Scientist: The target is a two-component response regulator protein from Liberibacter: MPRLLLIDPSNIIRKVGRKLFSDFGFIAFDFSNLYDARKFFIEEPLPDYIIIDESIEGVLEFIADVRKMPLGANVFIYYLLVEVDFEKMIAGAKAGANSFLLKPFNRETLKFAMKTIPQMQQL

The starting binder is a nanobody, numbered sequentially along its chain: EVQLVESGGGLVQPGRSLTLSCAASGFLLSLNVVGWYRQAPGKQRELVAAIFEGYTSYADSVKGRFTISRDNAKNSIYLQMNSLRPEDTALYYCAAISLGGGFSLYWGQGTQVTVSS

Co-folded model of the target and the binder:
Amino acid sequence: MPRLLLIDPSNIIRKVGRKLFSDFGFIAFDFSNLYDARKFFIEEPLPDYIIIDESIEGVLEFIADVRKMPLGANVFIYYLLVEVDFEKMIAGAKAGANSFLLKPFNRETLKFAMKTIPQMQQL
Amino acid sequence: EVQLVESGGGLVQPGRSLTLSCAASGFLLSLNVVGWYRQAPGKQRELVAAIFEGYTSYADSVKGRFTISRDNAKNSIYLQMNSLRPEDTALYYCAAISLGGGFSLYWGQGTQVTVSS
Repeated sequence: MPRLLLIDPSNIIRKVGRKLFSDFGFIAFDFSNLYDARKFFIEEPLPDYIIIDESIEGVLEFIADVRKMPLGANVFIYYLLVEVDFEKMIAGAKAGANSFLLKPFNRETLKFAMKTIPQMQQL
Repeated sequence: EVQLVESGGGLVQPGRSLTLSCAASGFLLSLNVVGWYRQAPGKQRELVAAIFEGYTSYADSVKGRFTISRDNAKNSIYLQMNSLRPEDTALYYCAAISLGGGFSLYWGQGTQVTVSS
């Protein structure tokens, strides 16, 4: 079961995301802030996927820090935005994000945006 | 070698239309974020339009007049510019973020659009 971490300040986004990713067959974790996410990495292996909201203070540094960790290059990171914003996407990609997701998301938008992930193809 | 090549610029009268093209080689535009920028004389470069998957965005100054689109079979993006105004006069650049194998940002050399009577 792939492990996925969702970091977003919105309780609604985390609630919807946790259910959707669990339904797709991920072991899903979620946090509202980077402090709790960093604590998680002290005691647990890195997840296979991170979905992280662009508006969080310190998000770019956090992504860069993940890339510096042992096996951190193997984590697939989605930079989460509310709309297409070329400058924000440049910043996220430069910090180490592999791709982007737009919110709000649902089952259909996630299947399309994450279509290369095997779990998303099985349904 | 990655290249972005713009074309379609020229001199046109106000109120007319132009279509700009940006052809990519060395990577697939369909897998990346692509945008159009412009730079008028004496001004800073500004984002005009961007496309990622099925999502688009536009600068307020061009909303309703310009349309960005992508043709995956030709590995190209387009900027349809309608109702052109003298203030649209600028050098137009195609730009792309490549996400494969680490971060890269690519720019074309630009194509000139001049809107004048």

How does it sit?

Colleague: Every structure and binding effect here is computed, with nothing measured. The binder surrounds target Phe86 with Val33, Tyr37, Leu47, Ala50, Ala95, Ile97 and Leu105. CDR2 reaches target Val84, Met89, Phe100, Leu102 and Phe112, while CDR3 follows the target helix through Ile90, Ala93 and Lys94.

Scientist: Call the best design so far the parent. V33T changes a CDR1 valine touching target Phe86, Met89 and Phe100. True or false: this candidate would outperform the parent.

Colleague: True, by a large predicted margin, and it becomes the parent. Threonine keeps target Phe86 and Met89 but drops Phe100, while binder Leu99 gains target Ala93. A similarly sized but more polar side chain may suit this spot.

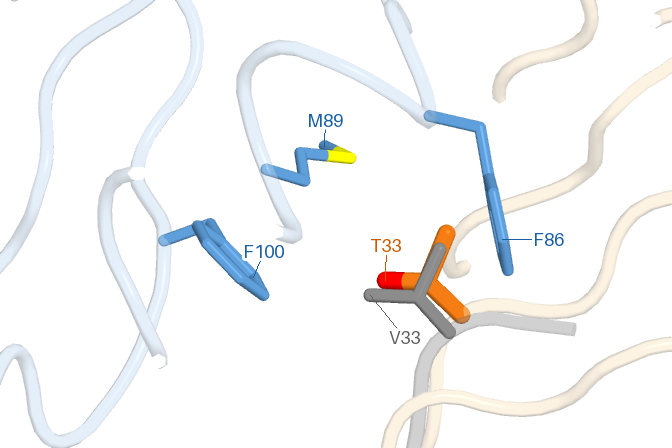
V33T beside target Phe86, Met89 and Phe100, with the old side chain gray, the new one orange and target residues blue. In every panel, a dashed line is a polar contact in that particular model; the discussion ignores those that don't recur across predictions.

Scientist: In CDR3, Leu99 touches target Ala93, Asn98 and Phe100, and binder Leu105 touches target Phe86 and Ile90. Is L99F/L105Q a downgrade?

Colleague: Yes, a severe predicted downgrade. No reliable binding arrangement emerges. Extra bulk at 99 or a polar amide against hydrophobic residues could be responsible.

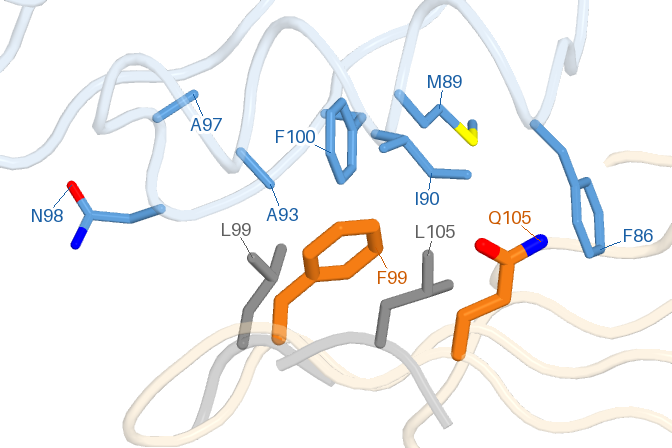
L99F/L105Q among target residues including Phe86, Ile90, Ala93 and Phe100.

Scientist: Suppose L28T/F103Y is introduced. Leu28 in CDR1 has no consistent target contact, while Phe103 in CDR3 meets target Ile90, Ala93 and Lys94. What happens to binding?

Colleague: It is expected to improve, and both mutations carry forward. Binder Thr28 makes no lasting contact either, and the tyrosine keeps target Ala93 and Lys94 but loses Ile90. These contacts don't explain the gain.

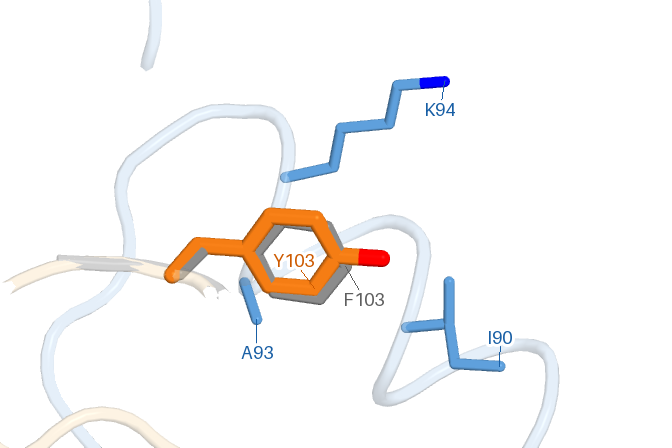
F103Y beside target Ile90, Ala93 and Lys94.

Scientist: Gly35 in CDR1 grazes target Phe86, and Thr56 in CDR2 grazes target Val84. Rate G35R/T56V as positive, negative or null for affinity.

Colleague: Strongly negative, by prediction, and the binder cannot be placed with confidence. Arginine may not fit where glycine lies against the target's ring, though the two mutations aren't separated.

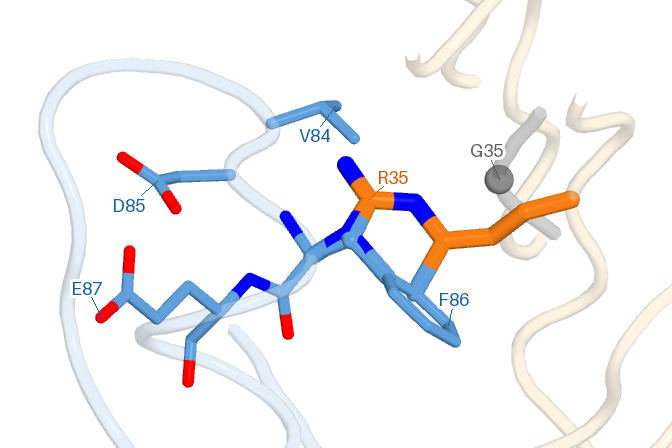
G35R near target Val84, Asp85, Phe86 and Glu87.

Scientist: Binder Tyr103 rests against target Ala93 and Lys94. True or false: Y103N would boost affinity.

Colleague: False; predicted affinity goes down. Asparagine finds no stable contact. Binder Ser104 picks up target Lys94, but binder Ala50 and Leu99 lose target Phe86 and Ala93, respectively. A short amide probably cannot cover the helix as a ring does.

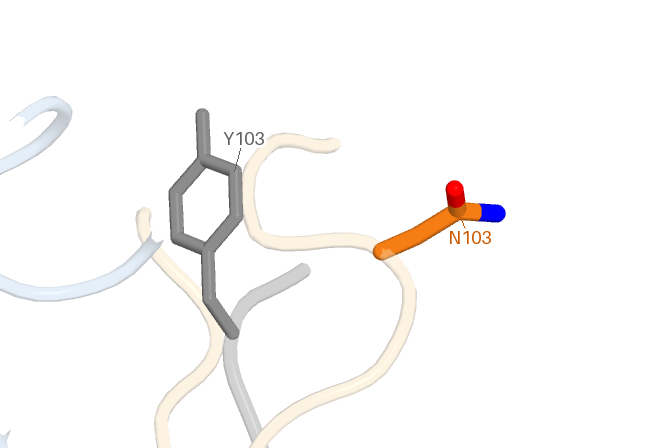
Y103N, with the old binder laid onto the new pose.

Scientist: G35Y/Y103E replaces the glycine brushing target Phe86 and the tyrosine on target Ala93 and Lys94. True or false: it would bind better than the parent.

Colleague: False, it is predicted to underperform badly, with no dependable pose. A ring at 35 may crowd target Phe86, while glutamate at 103 gives up an aromatic surface. Either could hurt.

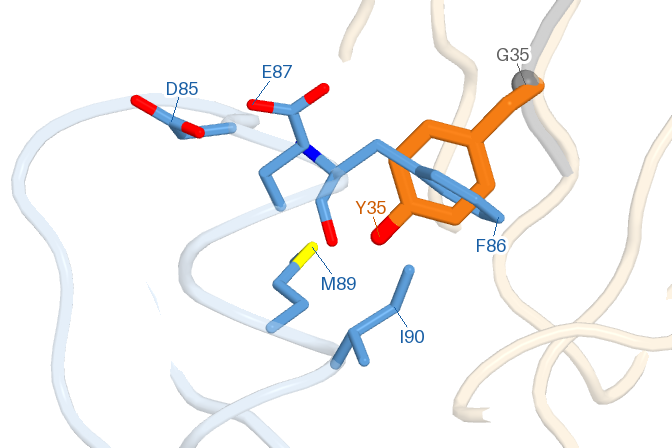
G35Y laid onto the earlier design's pose, near target Asp85, Phe86, Glu87, Met89 and Ile90.

Scientist: Ile97 in CDR3 lies against target Phe86, Met89 and Ile90. Should I97Y be considered a downgrade?

Colleague: Yes, a large one in the predictions, which leave the binder's placement uncertain. Isoleucine seems to fit among those hydrophobic side chains, where a longer ring with a hydroxyl may find no room.

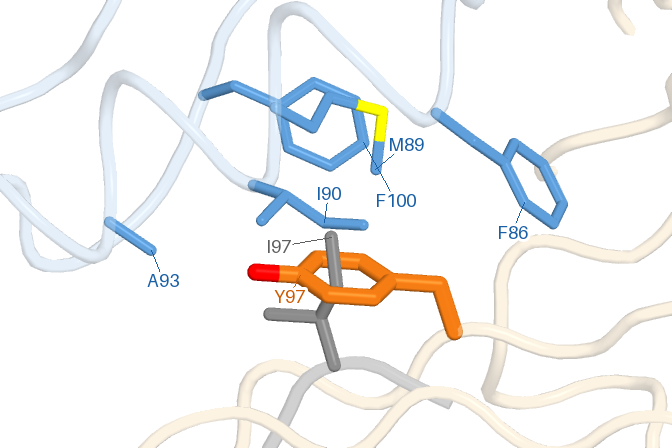
I97Y among target Phe86, Met89, Ile90, Ala93 and Phe100.

Scientist: Ser57 in CDR2 touches target Val84 and hydrogen-bonds to its backbone, while binder Tyr103 meets target Ala93 and Lys94. What would S57W/Y103Q do to binding?

Colleague: It is expected to weaken greatly, and no trustworthy pose results. Tryptophan removes serine's hydrogen-bonding hydroxyl and adds bulk, while glutamine removes a ring from against the helix. Both are plausible costs.

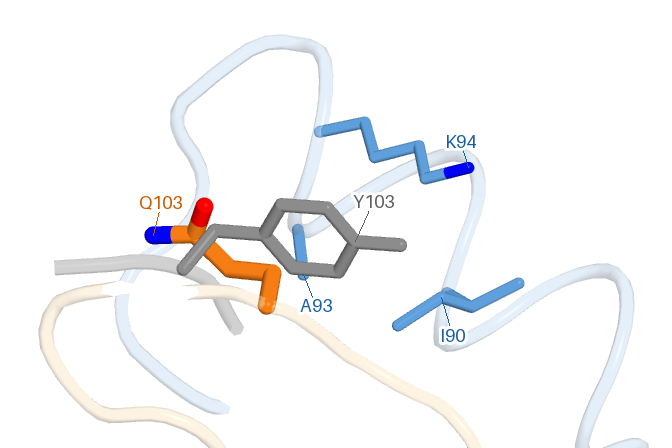
Y103Q beside target Ile90, Ala93 and Lys94.

Scientist: Binder Thr33 touches target Phe86 and Met89, and Tyr55 in CDR2 touches target Leu102. Is T33A/Y55E positive, negative or null?

Colleague: Null, by prediction, so the parent stays. Alanine retains only target Phe86, glutamate still reaches target Leu102, and binder Phe52 joins it there. Both positions may have some latitude, unless opposing effects cancel.

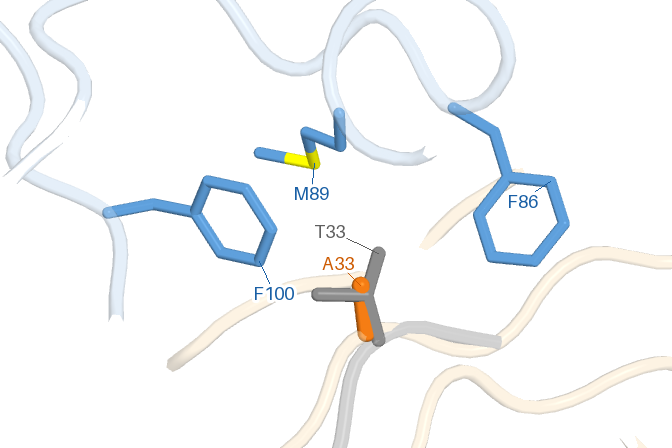
T33A beside target Phe86, Met89 and Phe100.

Scientist: T33V returns the threonine on target Phe86 and Met89 to valine. True or false: affinity would rise.

Colleague: False; computed affinity falls. Valine regains target Phe100 and binder Tyr103 gains target Ile90, but the hydrogen bond from binder Tyr37 to target Glu87 disappears. The starting design has both valine and that bond, so its loss is at most a partial explanation. More hydrophobic contact isn't automatically better.

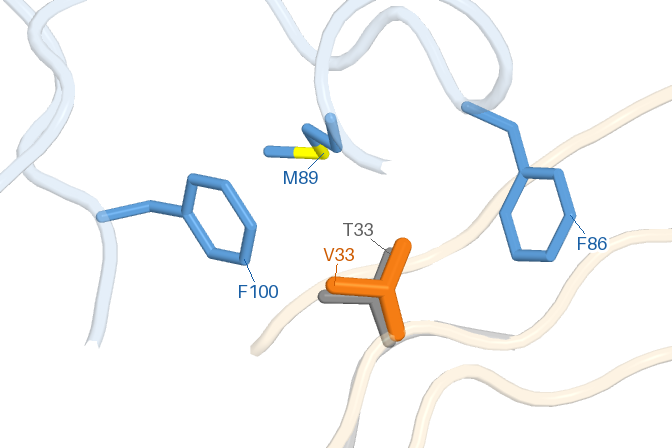
T33V beside target Phe86, Met89 and Phe100.

Scientist: Binder Gly35 skims target Phe86, and binder Leu105 leans on target Phe86 and Ile90. True or false: G35E/L105V would outperform the parent.

Colleague: False, it is predicted to fall far short, without a convincing pose. Glutamate may force a charge against the target's ring, and the shorter valine may lose reach. Their shares are unknown.

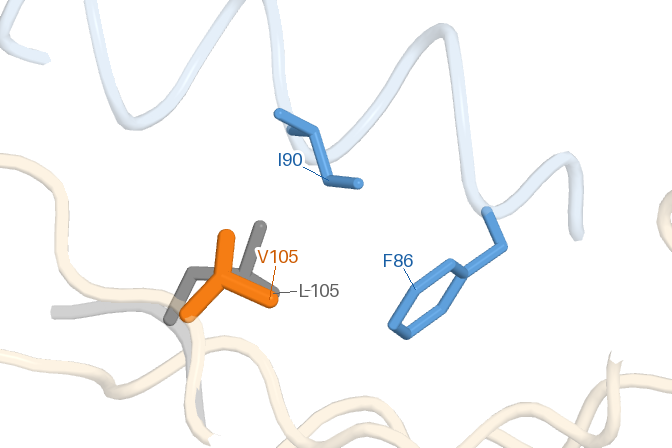
L105V laid onto the earlier design's pose, beside target Phe86 and Ile90.

Scientist: Glu53 in CDR2 sits against target Phe112. Would E53L count as a downgrade?

Colleague: Yes, a steep predicted downgrade. Leucine keeps target Phe112 and adds Ala113, and binder Phe52 gains target Leu102, so the contacts don't account for it. Glutamate's charge or its compatibility with water may matter here.

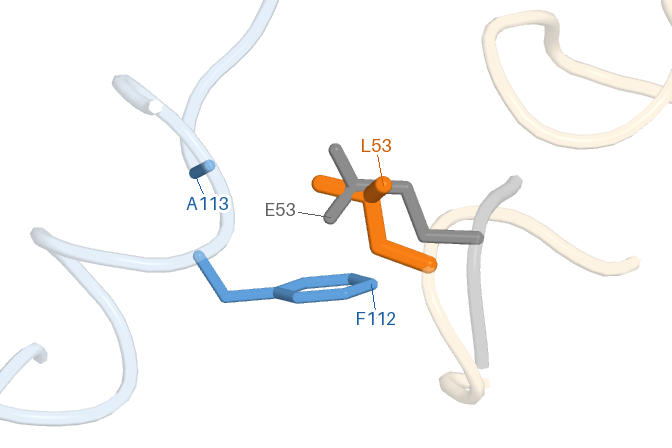
E53L beside target Phe112 and Ala113.

Scientist: Suppose A50Y/T56Y goes into CDR2, where Ala50 touches target Phe86 and binder Thr56 just reaches target Val84. What happens?

Colleague: Modelled binding weakens sharply. Binder Tyr50 meets target Val84 instead of Phe86, and binder Tyr56 has no persistent partner. The hydrogen bonds to target Glu87 and the Val84 backbone both vanish. Binder Tyr55 trades target Leu102 for Thr109, while binder Leu47 and Phe52 gain target Val84 and Leu102, respectively. The added bulk, perhaps mainly at 50, appears to shift the interface.

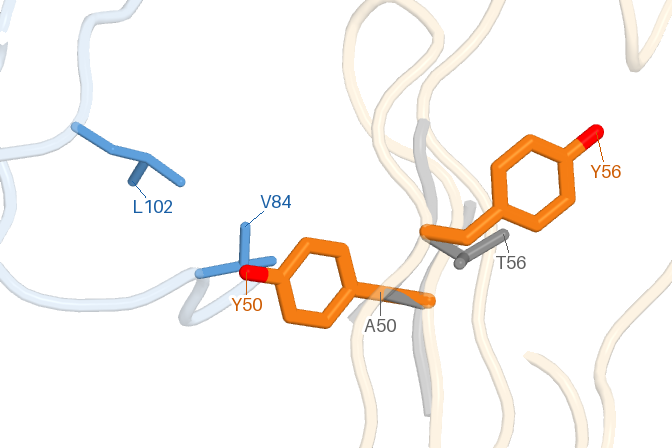
A50Y/T56Y near target Val84 and Leu102, with the old binder laid onto the new pose.

Scientist: Ala95, at the base of CDR3, also contacts target Phe86. Rate A95I as positive, negative or null.

Colleague: Heavily negative for predicted affinity. Isoleucine still touches target Phe86, but in the binder's framework Leu47 loses that ring and Tyr37 loses its hydrogen bond to target Glu87. Alanine probably leaves space that the ring needs to settle in.

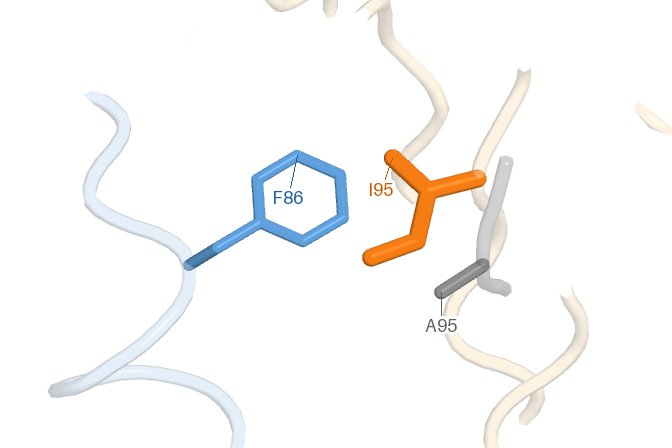
A95I beside target Phe86.

Scientist: Next door, binder Ala96 has only a glancing contact with target Phe86. True or false: A96S would boost affinity.

Colleague: False; predicted affinity stays level, and the parent is kept. Serine makes the same marginal contact, so its small hydroxyl probably changes little at the interface.

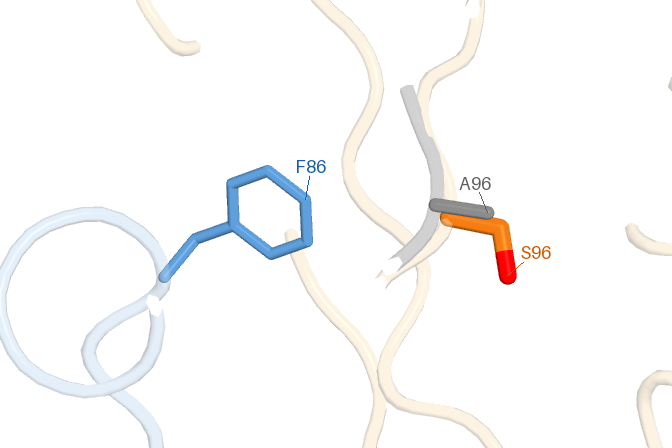
A96S beside target Phe86.

Scientist: E53M replaces the glutamate against target Phe112. True or false: this candidate would beat the parent.

Colleague: False, it is expected to do far worse. Like leucine, methionine touches target Phe112 and Ala113. Two differently shaped hydrophobic residues faring so poorly suggests that glutamate's charge or polarity is valuable, although no charged partner shows among its contacts.

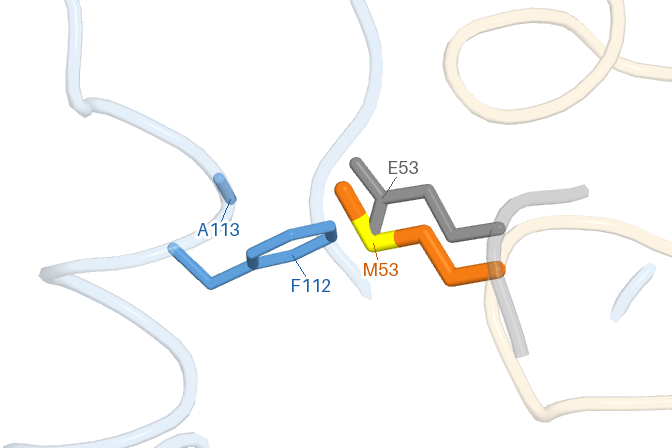
E53M beside target Phe112 and Ala113.

Scientist: Take Y103Q alone, replacing the ring on target Ala93 and Lys94. Is that a downgrade?

Colleague: Yes, a major predicted one. Glutamine holds no consistent contact, although binder Phe52 gains target Leu102 and binder Ile97 gains target Phe100. As with asparagine, an amide seems a poor substitute for the ring. This mutation could also explain much of the S57W/Y103Q result.

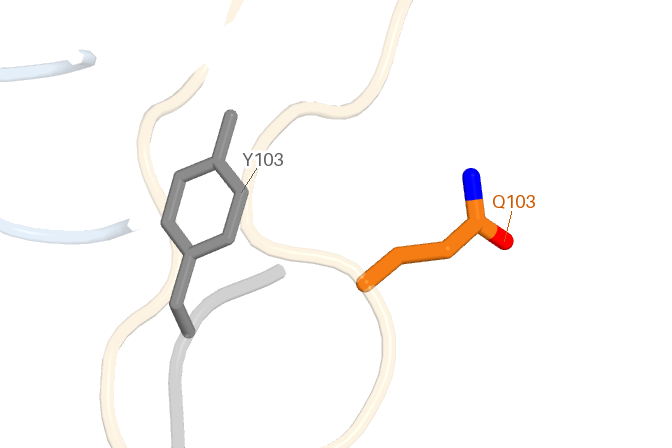
Y103Q, with the old binder laid onto the new pose.

Scientist: Suppose Y103F removes just the hydroxyl from that tyrosine on target Ala93 and Lys94. What happens to binding?

Colleague: It is predicted to improve, and this becomes the parent. Phenylalanine keeps both contacts and recovers target Ile90, whose hydrophobic side chain probably favors a plain ring. This candidate differs from the V33T parent only by L28T, so the earlier paired gain points to Thr28, for reasons the contacts don't reveal.

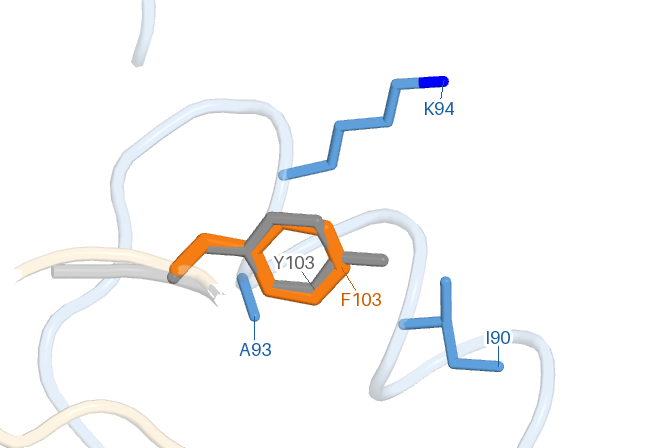
Y103F beside target Ile90, Ala93 and Lys94.

Scientist: Binder Thr56 and Ala96 lightly brush target Val84 and Phe86, respectively. How does T56V/A96T rate: positive, negative or null?

Colleague: Negative, by prediction. Both contacts remain marginal and don't explain the loss. Removing a hydroxyl at 56 or adding a branch at 96 might disturb the binder's own structure.

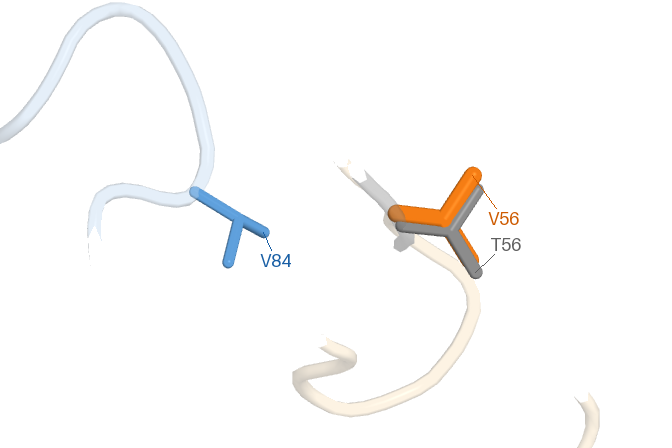
T56V beside target Val84.

Scientist: Which design comes out best overall?

Colleague: The one carrying L28T/V33T, with binder Phe103 restored. It is predicted to bind far better than the start, with a confidently modelled interface: EVQLVESGGGLVQPGRSLTLSCAASGFTLSLNTVGWYRQAPGKQRELVAAIFEGYTSYADSVKGRFTISRDNAKNSIYLQMNSLRPEDTALYYCAAISLGGGFSLYWGQGTQVTVSS

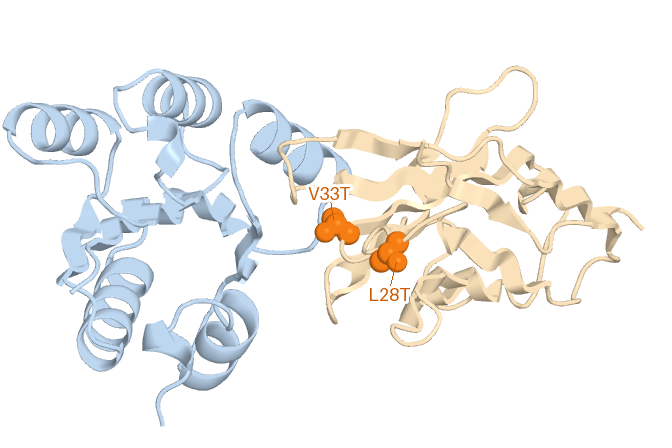
The final complex, target pale blue and binder pale orange, with the L28T/V33T side chains as orange spheres.

Scientist: What does this target want from a binder?

Colleague: The predictions favor a hydrophobic pocket around target Phe86, lined by binder Tyr37, Leu47 and Ile97, with small Gly35, Ala50 and Ala95 leaving room. Every candidate enlarging one of those three fares far worse, though only A95I stands alone. They also favor keeping the hydrogen bonds from binder Tyr37 to target Glu87 and from binder Ser57 to the target Val84 backbone.

Around that pocket, the best design has binder Phe52 and Leu99 covering target Phe100, and binder Leu105 against target Ile90. The predictions prefer threonine to valine at binder position 33, and apparently to leucine at 28. At 103 they favor phenylalanine along target Ile90, Ala93 and Lys94, with tyrosine second. They argue against amides there, tyrosine at 97, and swapping binder Glu53 for a hydrophobic residue, even one that touches more of the target.